Scientist: The target is small ribosomal subunit protein uS11 from Mycoplasma capricolum subsp. capricolum. The site spans its beta sheet and neighbouring loops and helices.

The target sequence is MANPKPQAKKKIKKNIPKGIAHIHSTFNNTIVTVSDEKGNVLSWSSAGAIGFKGSKKSTPYAAQLISEAAAKGAMDNGVKTVSVEVKGPGPGRDAAIRALQMAGLEITSIKDTTPIPHNGVRPRKRPRG

The starting 63-residue minibinder is PPPSYYSGIMTISEMEEMFRAEARAKLAEAEAAGDEEEIKYTRLMMADGEEFIADLKRKYPNQ

Predicted complex (target, then binder):
């Protein structure tokens, strides 16, 4: 008998209309998490959760499916709008963002949270090989 | 096999535990199959997930 979902509870309808979609896209993987404004995780998915293997984990198609799945879980909690915080240069980044909208979420803003500041780098923070 | 997504209200620490359990299961599956490529990509996925979770904990220290 298949274990369809390791959730703590089947969603009773929950009215959390605003969420934050956190997209972490690297050259190896895409992870999408939807949280509320306080950081409580409402839904998340990854390439492993979708069942992709090897280099297919890092494709835009995998990112689309991952993001769609996370959006579905968030909408089960009543989420209608998300602000998006994206990190990383991976090839699935744009696909993941669009998949949120295609799944039915309204995107209110998109913020790139990549940790590279455009100024303010102190001299002692030089790259080291 | 793991589900397509996880849903329900959870803390970042609870998400971390679920992510690790899934990753360990995927790694064990790859090791049993002798799939060296999948072992490599699963370990890379684990490292990416740890950094992602650390970033979330910085954003929400109350987690």
């Amino acid at each position: 008998m298949a274990n369809p979902k390791p959730q703590a509870k089947k969603k009773i309808k929950k009215n959390i209309p605003k969420g934050i979609a956190h997209i972490h896209s690297t050259f190896n993987n895409t992870i999408v998490t939807v949280s509320d404004e306080k950081g409580n995780v409402l839904s998340w998915s990854s390439a492993g959760a979708i069942g992709f293997k090897g280099s297919k984990k890092s494709t835009p198609y995998a990112a689309q499916l991952i993001s769609e799945a996370a959006a579905k879980g968030a909408m089960d909690n009543g989420v209608k709008t998300v602000s998006v915080e994206v990190k990383g240069p991976g090839p699935g980044r744009d696909a993941a963002i669009r998949a949120l909208q295609m799944a039915g979420l309204e995107i209110t803003s998109i913020k790139d949270t990549t940790p590279i500041p455009h100024n303010g780098v102190r001299p002692r923070k030089r790259p080291r090989g | 096999p793991p589900p397509s997504y996880y849903s329900g209200i959870m803390t970042i620490s609870e998400m971390e535990e679920m992510f690790r359990a899934e990753a360990r299961a995927k790694l064990a599956e790859a090791e049993a199959a002798g799939d060296e490529e999948e072992i490599k990509y699963t370990r890379l996925m684990m490292a990416d997930g740890e950094e992602f979770i650390a970033d979330l904990k910085r954003k929400y220290p109350n987690q």

Colleague: All the structures and outcomes here are computed predictions, untested by experiment.

Scientist: Binder Tyr41 rests on target Gly54 and Ser55, Leu56 on target His22, and Arg58 sits near like-charged target Lys87. With p.Tyr41Gln/p.Leu56Ser/p.Arg58Trp, does the binder hold on any differently?

Colleague: Yes, its predicted hold weakens. Gln41 keeps target Gly54, but Ser56 and Trp58 make no lasting contact. Lost leucine packing may contribute. The starting design remains the parent, our best so far, which only an improvement replaces.

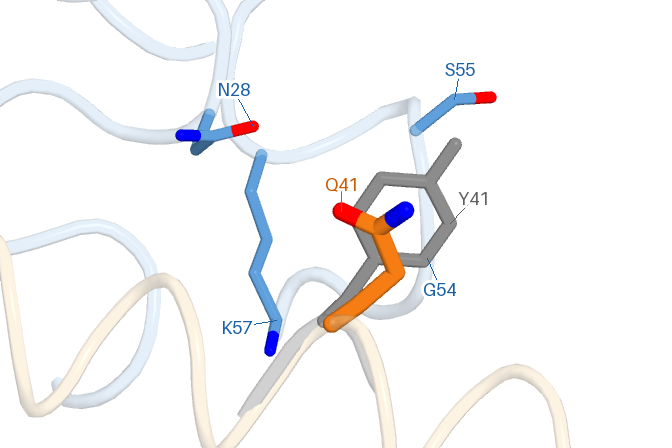
Binder p.Tyr41Gln, old side chain gray and new orange, with target Asn28, Gly54, Ser55 and Lys57 in blue. These views use one predicted model apiece and draw its polar contacts as dashes; some don't hold up in repeat predictions, and the text doesn't count them.

Scientist: Binder Pro3 grazes target Ala49 and Ile50, Gly8 pairs backbones with target Leu42, and Lys59 salt-bridges target Glu85. Should p.Pro3Asp/p.Gly8Tyr/p.Lys59Arg improve things?

Colleague: No, expect no meaningful change. Tyr8 loses the backbone pairing, while Arg59 keeps the bridge. New contacts, including binder Ser4 against target Ile50, may compensate.

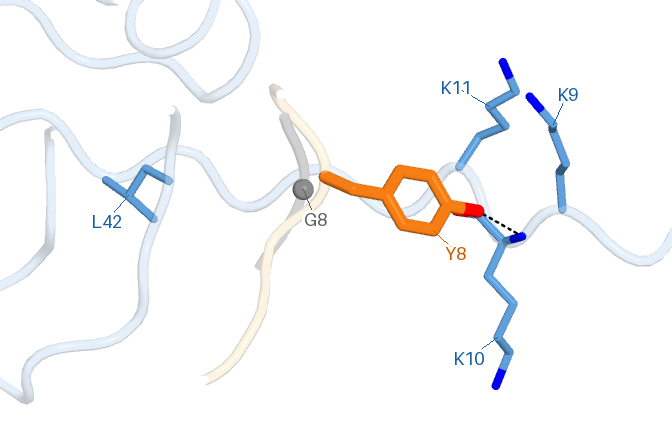
Binder p.Gly8Tyr with target Lys9, Lys10, Lys11 and Leu42.

Scientist: Like Pro3, binder Glu29 is peripheral, just brushing target Lys53. What's the predicted effect of p.Pro3Leu/p.Glu29Ser?

Colleague: Neutral. Leu3 skims target Ile50 and Ser29 has no steady partner, so both positions probably contribute little.

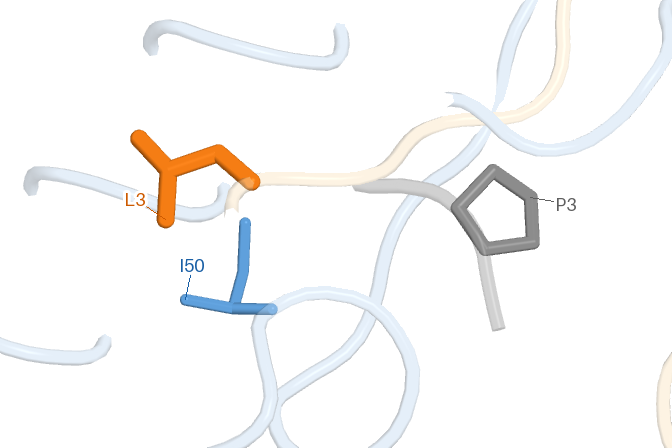
Binder p.Pro3Leu near target Ile50, with the old binder overlaid on the new pose.

Scientist: Binder Leu44 touches target Asn28; Phe52 covers target His22, His24, Ile31 and Thr33; Tyr60 meets target His22, Lys38 and Gly39. Is p.Leu44Asp/p.Phe52His/p.Tyr60Trp worse than the parent?

Colleague: No, it's predicted to be better, and becomes the parent. Asp44 keeps its contact, His52 hydrogen-bonds to target Thr33, and Trp60 adds target Ile20 and a hydrogen bond to target Glu37's backbone. Rings that both pack and hydrogen-bond may suit this partly polar surface, though no mutation is isolated.

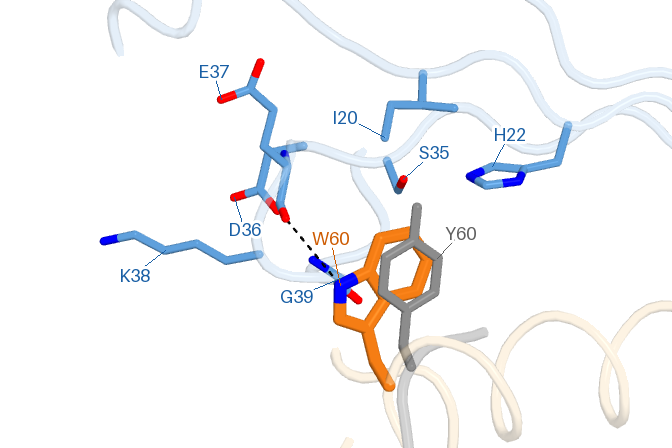
Binder p.Tyr60Trp with target Ile20, His22 and Ser35 through Gly39.

Scientist: Binder Pro2 now touches target Met1 and Ala2, and Leu56 target His22 and Thr33. Does p.Pro2Thr/p.Leu56Asn/p.Trp60Asn, which also replaces that tryptophan, sacrifice binding strength?

Colleague: Yes, predicted strength falls. Thr2 loses contact and Asn60 reaches only target Gly39. Asn56 hydrogen-bonds to target His22, apparently too little to replace the nonpolar packing.

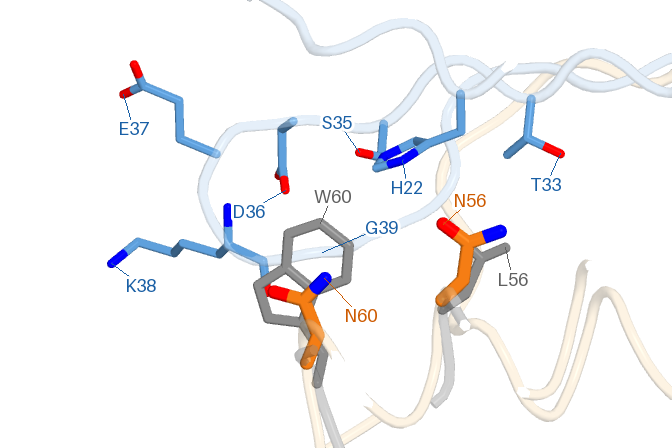
Binder p.Trp60Asn/p.Leu56Asn with target His22, Thr33 and Ser35 through Gly39.

Scientist: Binder Leu56 and Trp60 both lean on target His22. Does p.Leu56Ser/p.Trp60Tyr alter the hold?

Colleague: Yes, the modelled hold loosens. Ser56 has no stable contact, and Tyr60 retains only target Lys38 and Gly39. Uncovering target His22 and its neighbours is a plausible cost.

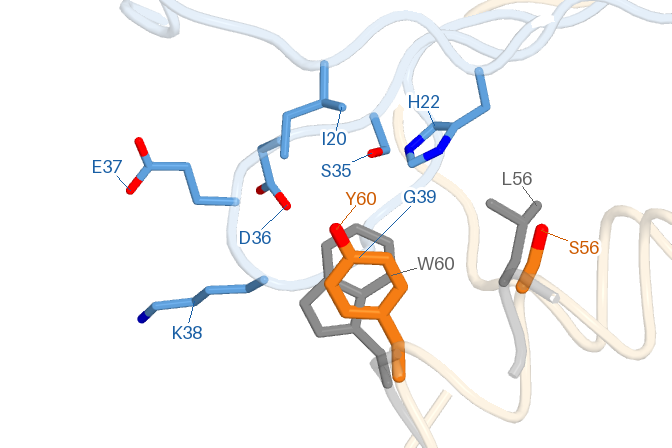
Binder p.Trp60Tyr/p.Leu56Ser with target Ile20, His22 and Ser35 through Gly39.

Scientist: Binder Phe19 lies against target Trp44, while Trp60 spans the target's sheet and Glu37 loop. Should we expect improvement from p.Phe19Ser/p.Trp60Glu?

Colleague: No, expect a decline. Ser19 still touches target Trp44, and Glu60 hydrogen-bonds to target His22 and Ser35. Those bonds probably cannot repay the loss of aromatic surface.

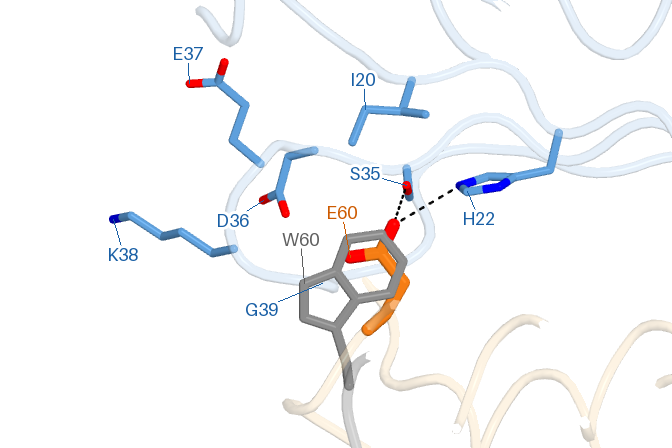
Binder p.Trp60Glu with target Ile20, His22 and Ser35 through Gly39.

Scientist: Binder Glu22 salt-bridges target Lys5 and hydrogen-bonds to target Ala49's backbone; Tyr41 rests on target Gly54 and Ser55. What's the predicted effect of p.Glu22Met/p.Tyr41Ser?

Colleague: Positive, and both mutations carry forward. Met22 settles against target Trp44 and Gly48, while Ser41 hydrogen-bonds to target Lys57 and the backbone of target Gly54. Either the nonpolar packing or the small hydroxyl's fit could help, despite lost contacts with the target's N-terminal tail.

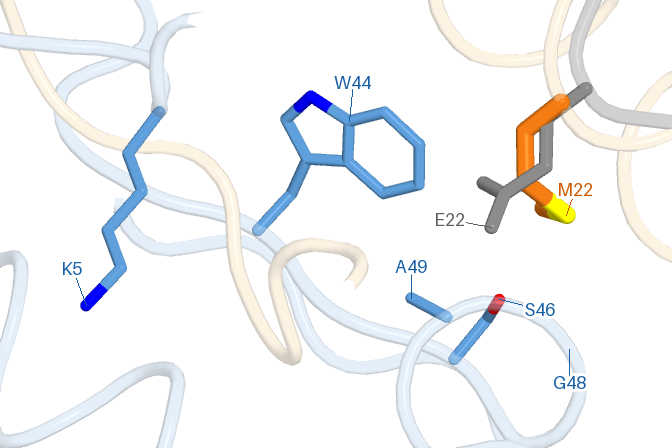
Binder p.Glu22Met with target Lys5, Trp44, Ser46, Gly48 and Ala49.

Scientist: Binder Ile9 contacts target Asn40 and Leu42. Is the p.Ile9Val variant worse at binding?

Colleague: No, they're predicted to be comparable. The shorter valine keeps only target Asn40, suggesting that the extra reach is dispensable.

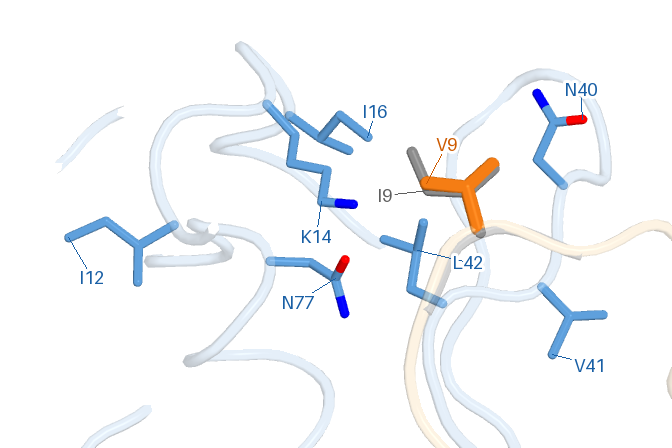
Binder p.Ile9Val with target residues including Lys14, Asn40 and Leu42.

Scientist: Binder Met22 sits on target Trp44 and Gly48; Glu51 touches target His24 and salt-bridges target Lys87. Does p.Met22Tyr/p.Glu51Lys sacrifice strength?

Colleague: Yes, computed strength drops. Tyr22 hydrogen-bonds to the target backbone at Gly48 and Ala49 but leaves target Trp44. Lys51 keeps its packing and loses the bridge, as charge reversal would suggest. Either mutation could be responsible.

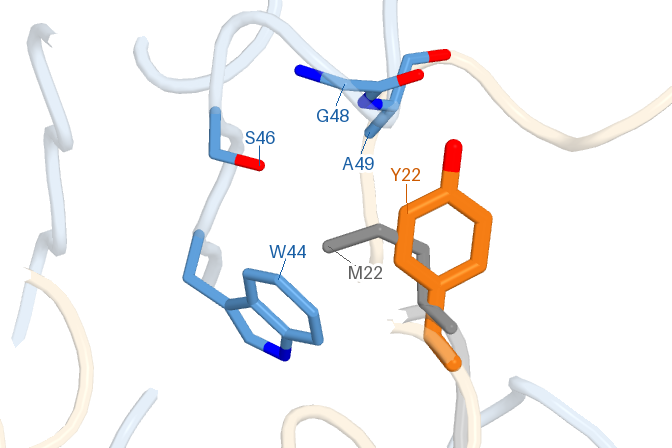
Binder p.Met22Tyr with target Trp44, Ser46, Gly48 and Ala49.

Scientist: Binder Lys59 pairs with target Glu85. Does p.Lys59Arg alone change the hold?

Colleague: Not really; the prediction is about the same. Arginine preserves the salt bridge, so either positive side chain seems adequate.

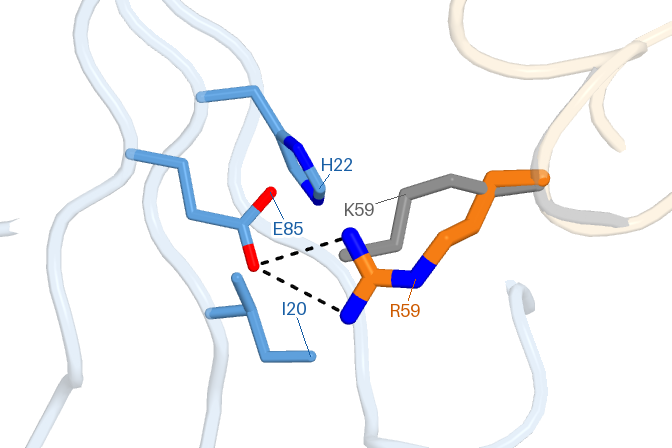
Binder p.Lys59Arg with target Ile20, His22 and Glu85.

Scientist: Binder Met15 nestles among target Thr33, Val41 and Trp44. Would p.Met15Trp improve the binder?

Colleague: No, expect a decline. Trp15 touches the same residues, but binder Met10 and Phe19 both lose target Trp44. The rigid, bulky ring probably crowds out neighbours that flexible methionine accommodates.

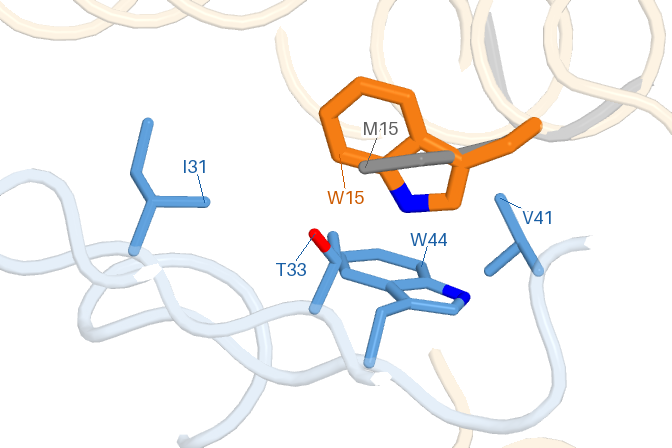
Binder p.Met15Trp with target Ile31, Thr33, Val41 and Trp44.

Scientist: Binder Asp48 hydrogen-bonds to target Thr26 and Asn29. What's the modelled effect of p.Asp48Ala?

Colleague: Neutral. Alanine loses those bonds and scarcely reaches the target. Perhaps they only just repay the cost of stripping water from aspartate.

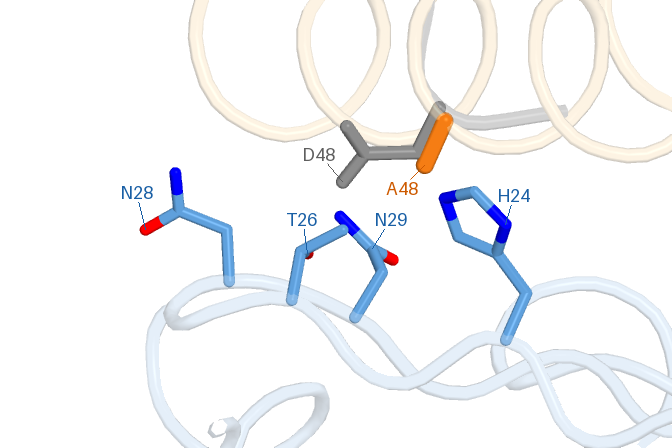
Binder p.Asp48Ala with target His24, Thr26, Asn28 and Asn29.

Scientist: Binder Met45 lies against target Asn29 and Gly48. Is p.Met45Glu worse than the parent?

Colleague: No, predicted binding is better, making this the new parent. Glu45 keeps target Asn29, hydrogen-bonds to target Ser46 and the backbone of target Gly48, and salt-bridges target Lys57. A carboxylate apparently satisfies polar groups that methionine cannot.

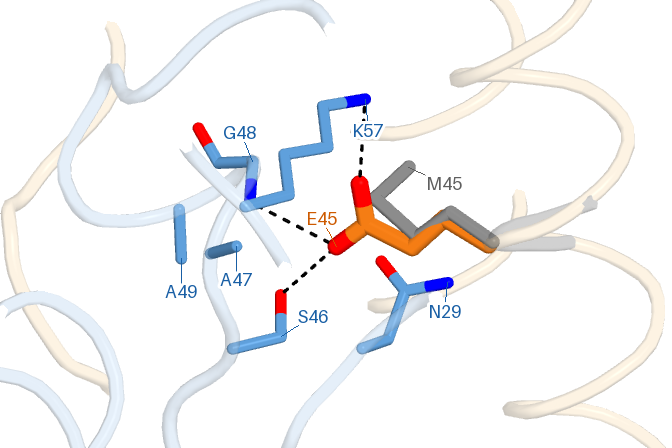
Binder p.Met45Glu with target Asn29, Ser46 through Ala49, and Lys57.

Scientist: Besides that Glu45 network, binder Ser7 touches target Gly73, and binder Glu37 touches target Gly54. Does p.Ser7Asp/p.Glu37Tyr/p.Glu45Asp cost strength?

Colleague: Yes, a loss is predicted. Asp45 retains target Asn29 and Lys57 but misses target Ser46 and Gly48. Asp7 sits near target Asp76, while Tyr37 keeps its contact. Shorter reach and charge repulsion are both plausible causes.

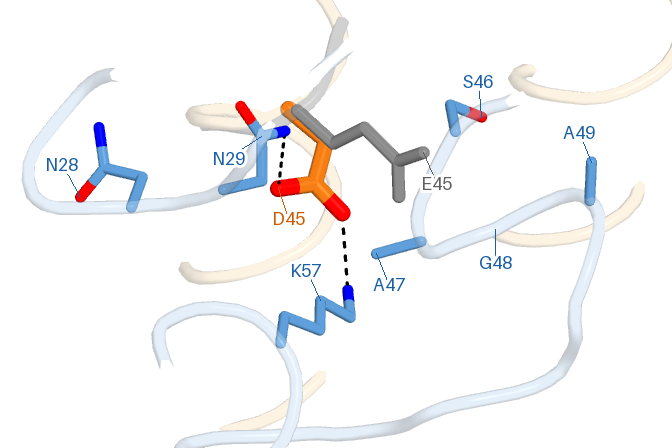
Binder p.Glu45Asp with target Asn28, Asn29, Ser46 through Ala49, and Lys57.

Scientist: Binder Ser4 bonds through its backbone to target Ser45, Glu16 has no steady partner, and Trp60 covers target Ile20, His22 and the Glu37 loop. Does p.Ser4Ala/p.Glu16Arg/p.Trp60Phe hold differently?

Colleague: Not really, by prediction. Ala4 keeps the backbone bond and Arg16 stays free. Phe60 retains target His22, Lys38 and Gly39, so that aromatic coverage may suffice without tryptophan's hydrogen bond.

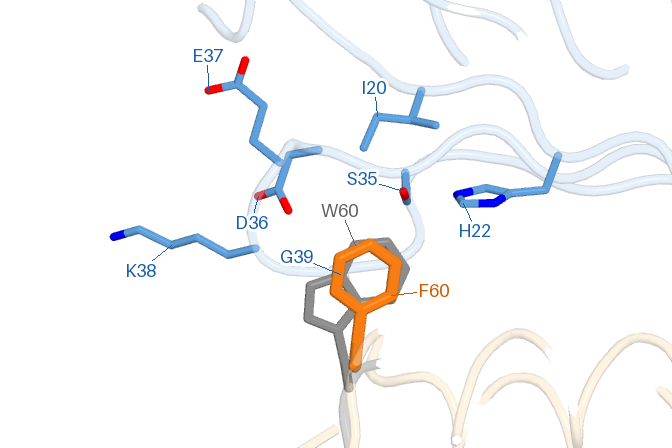
Binder p.Trp60Phe with target Ile20, His22 and Ser35 through Gly39.

Scientist: Binder Ser7 meets target Gly73, Asp44 target Asn28, and His52 target His22, His24, Ile31 and Thr33. Should p.Ser7Gln/p.Asp44His/p.His52Thr bring improvement?

Colleague: No, expect no real change. Gln7 keeps its contact, His44 hydrogen-bonds to target Asn28, and Thr52 to target His24. These bonds may offset the lost ring packing.

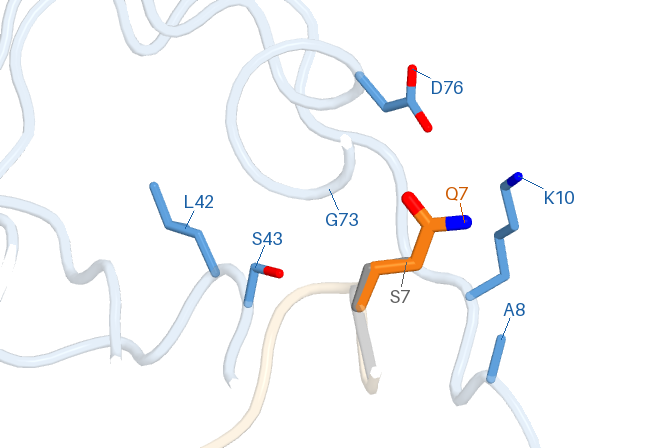
Binder p.Ser7Gln with target residues including Leu42, Ser43, Gly73 and Asp76.

Scientist: Binder Lys40 has no lasting contact, and Thr42 only grazes target Lys57. Does p.Lys40Arg/p.Thr42Val sacrifice strength?

Colleague: No, predicted strength is preserved. Arg40 stays unengaged and Val42 remains marginal, which probably explains the tolerance.

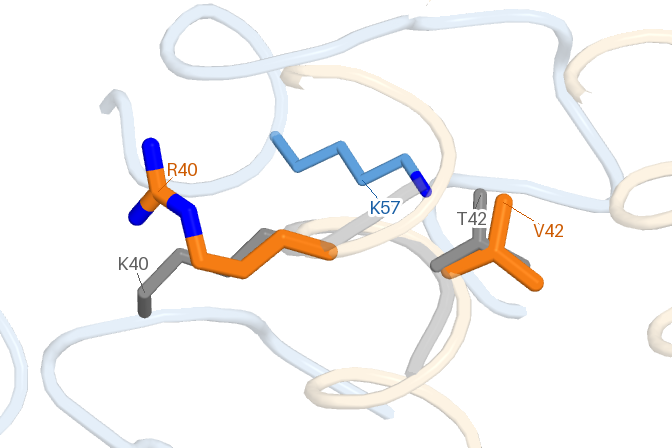
Binder p.Thr42Val/p.Lys40Arg with target Lys57.

Scientist: Which design is best overall?

Colleague: The current parent, carrying p.Glu22Met/p.Tyr41Ser/p.Leu44Asp/p.Met45Glu/p.Phe52His/p.Tyr60Trp. It is predicted to be far better than the start, with a confidently modelled interface.

Its sequence is PPPSYYSGIMTISEMEEMFRAMARAKLAEAEAAGDEEEIKSTRDEMADGEEHIADLKRKWPNQ

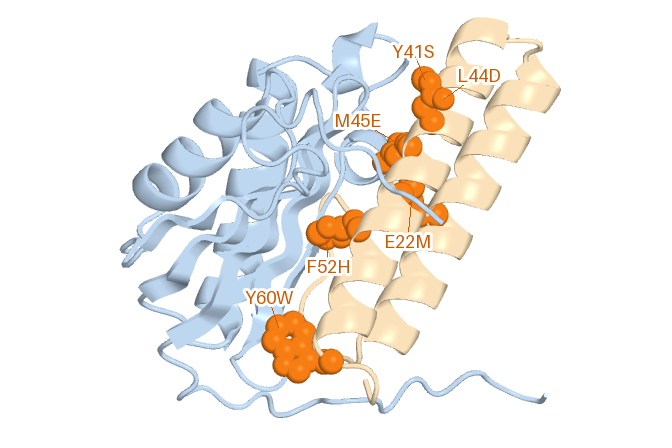
The final complex, with the target pale blue, the binder pale orange and side chains that differ from the start as orange spheres.

Scientist: What does this target want from a binder?

Colleague: The predictions favor a loop that pairs backbones with the target strand from Val41 to Trp44, using binder positions 6, 8 and 10. Beside it, they favor nonpolar packing around target Trp44 from binder Met10, Met15, Phe19 and Met22. Over target His22 they favor binder Leu56 and an aromatic at 60, either tryptophan or phenylalanine.

Around target Lys57 they favor polar partners: glutamate at binder 45, the only individually isolated gain, and possibly serine at 41. Charges should complement the target, with acids at binder 51 and 55 facing target Lys87, and lysine or arginine at 59 facing target Glu85.

They disfavor tryptophan at binder 15. Less certainly, because the mutations come in groups, they argue against small polar residues at 19 or 56, nonaromatic polar residues at 60, tyrosine at 22, lysine at 51, and aspartate at 7 or 45.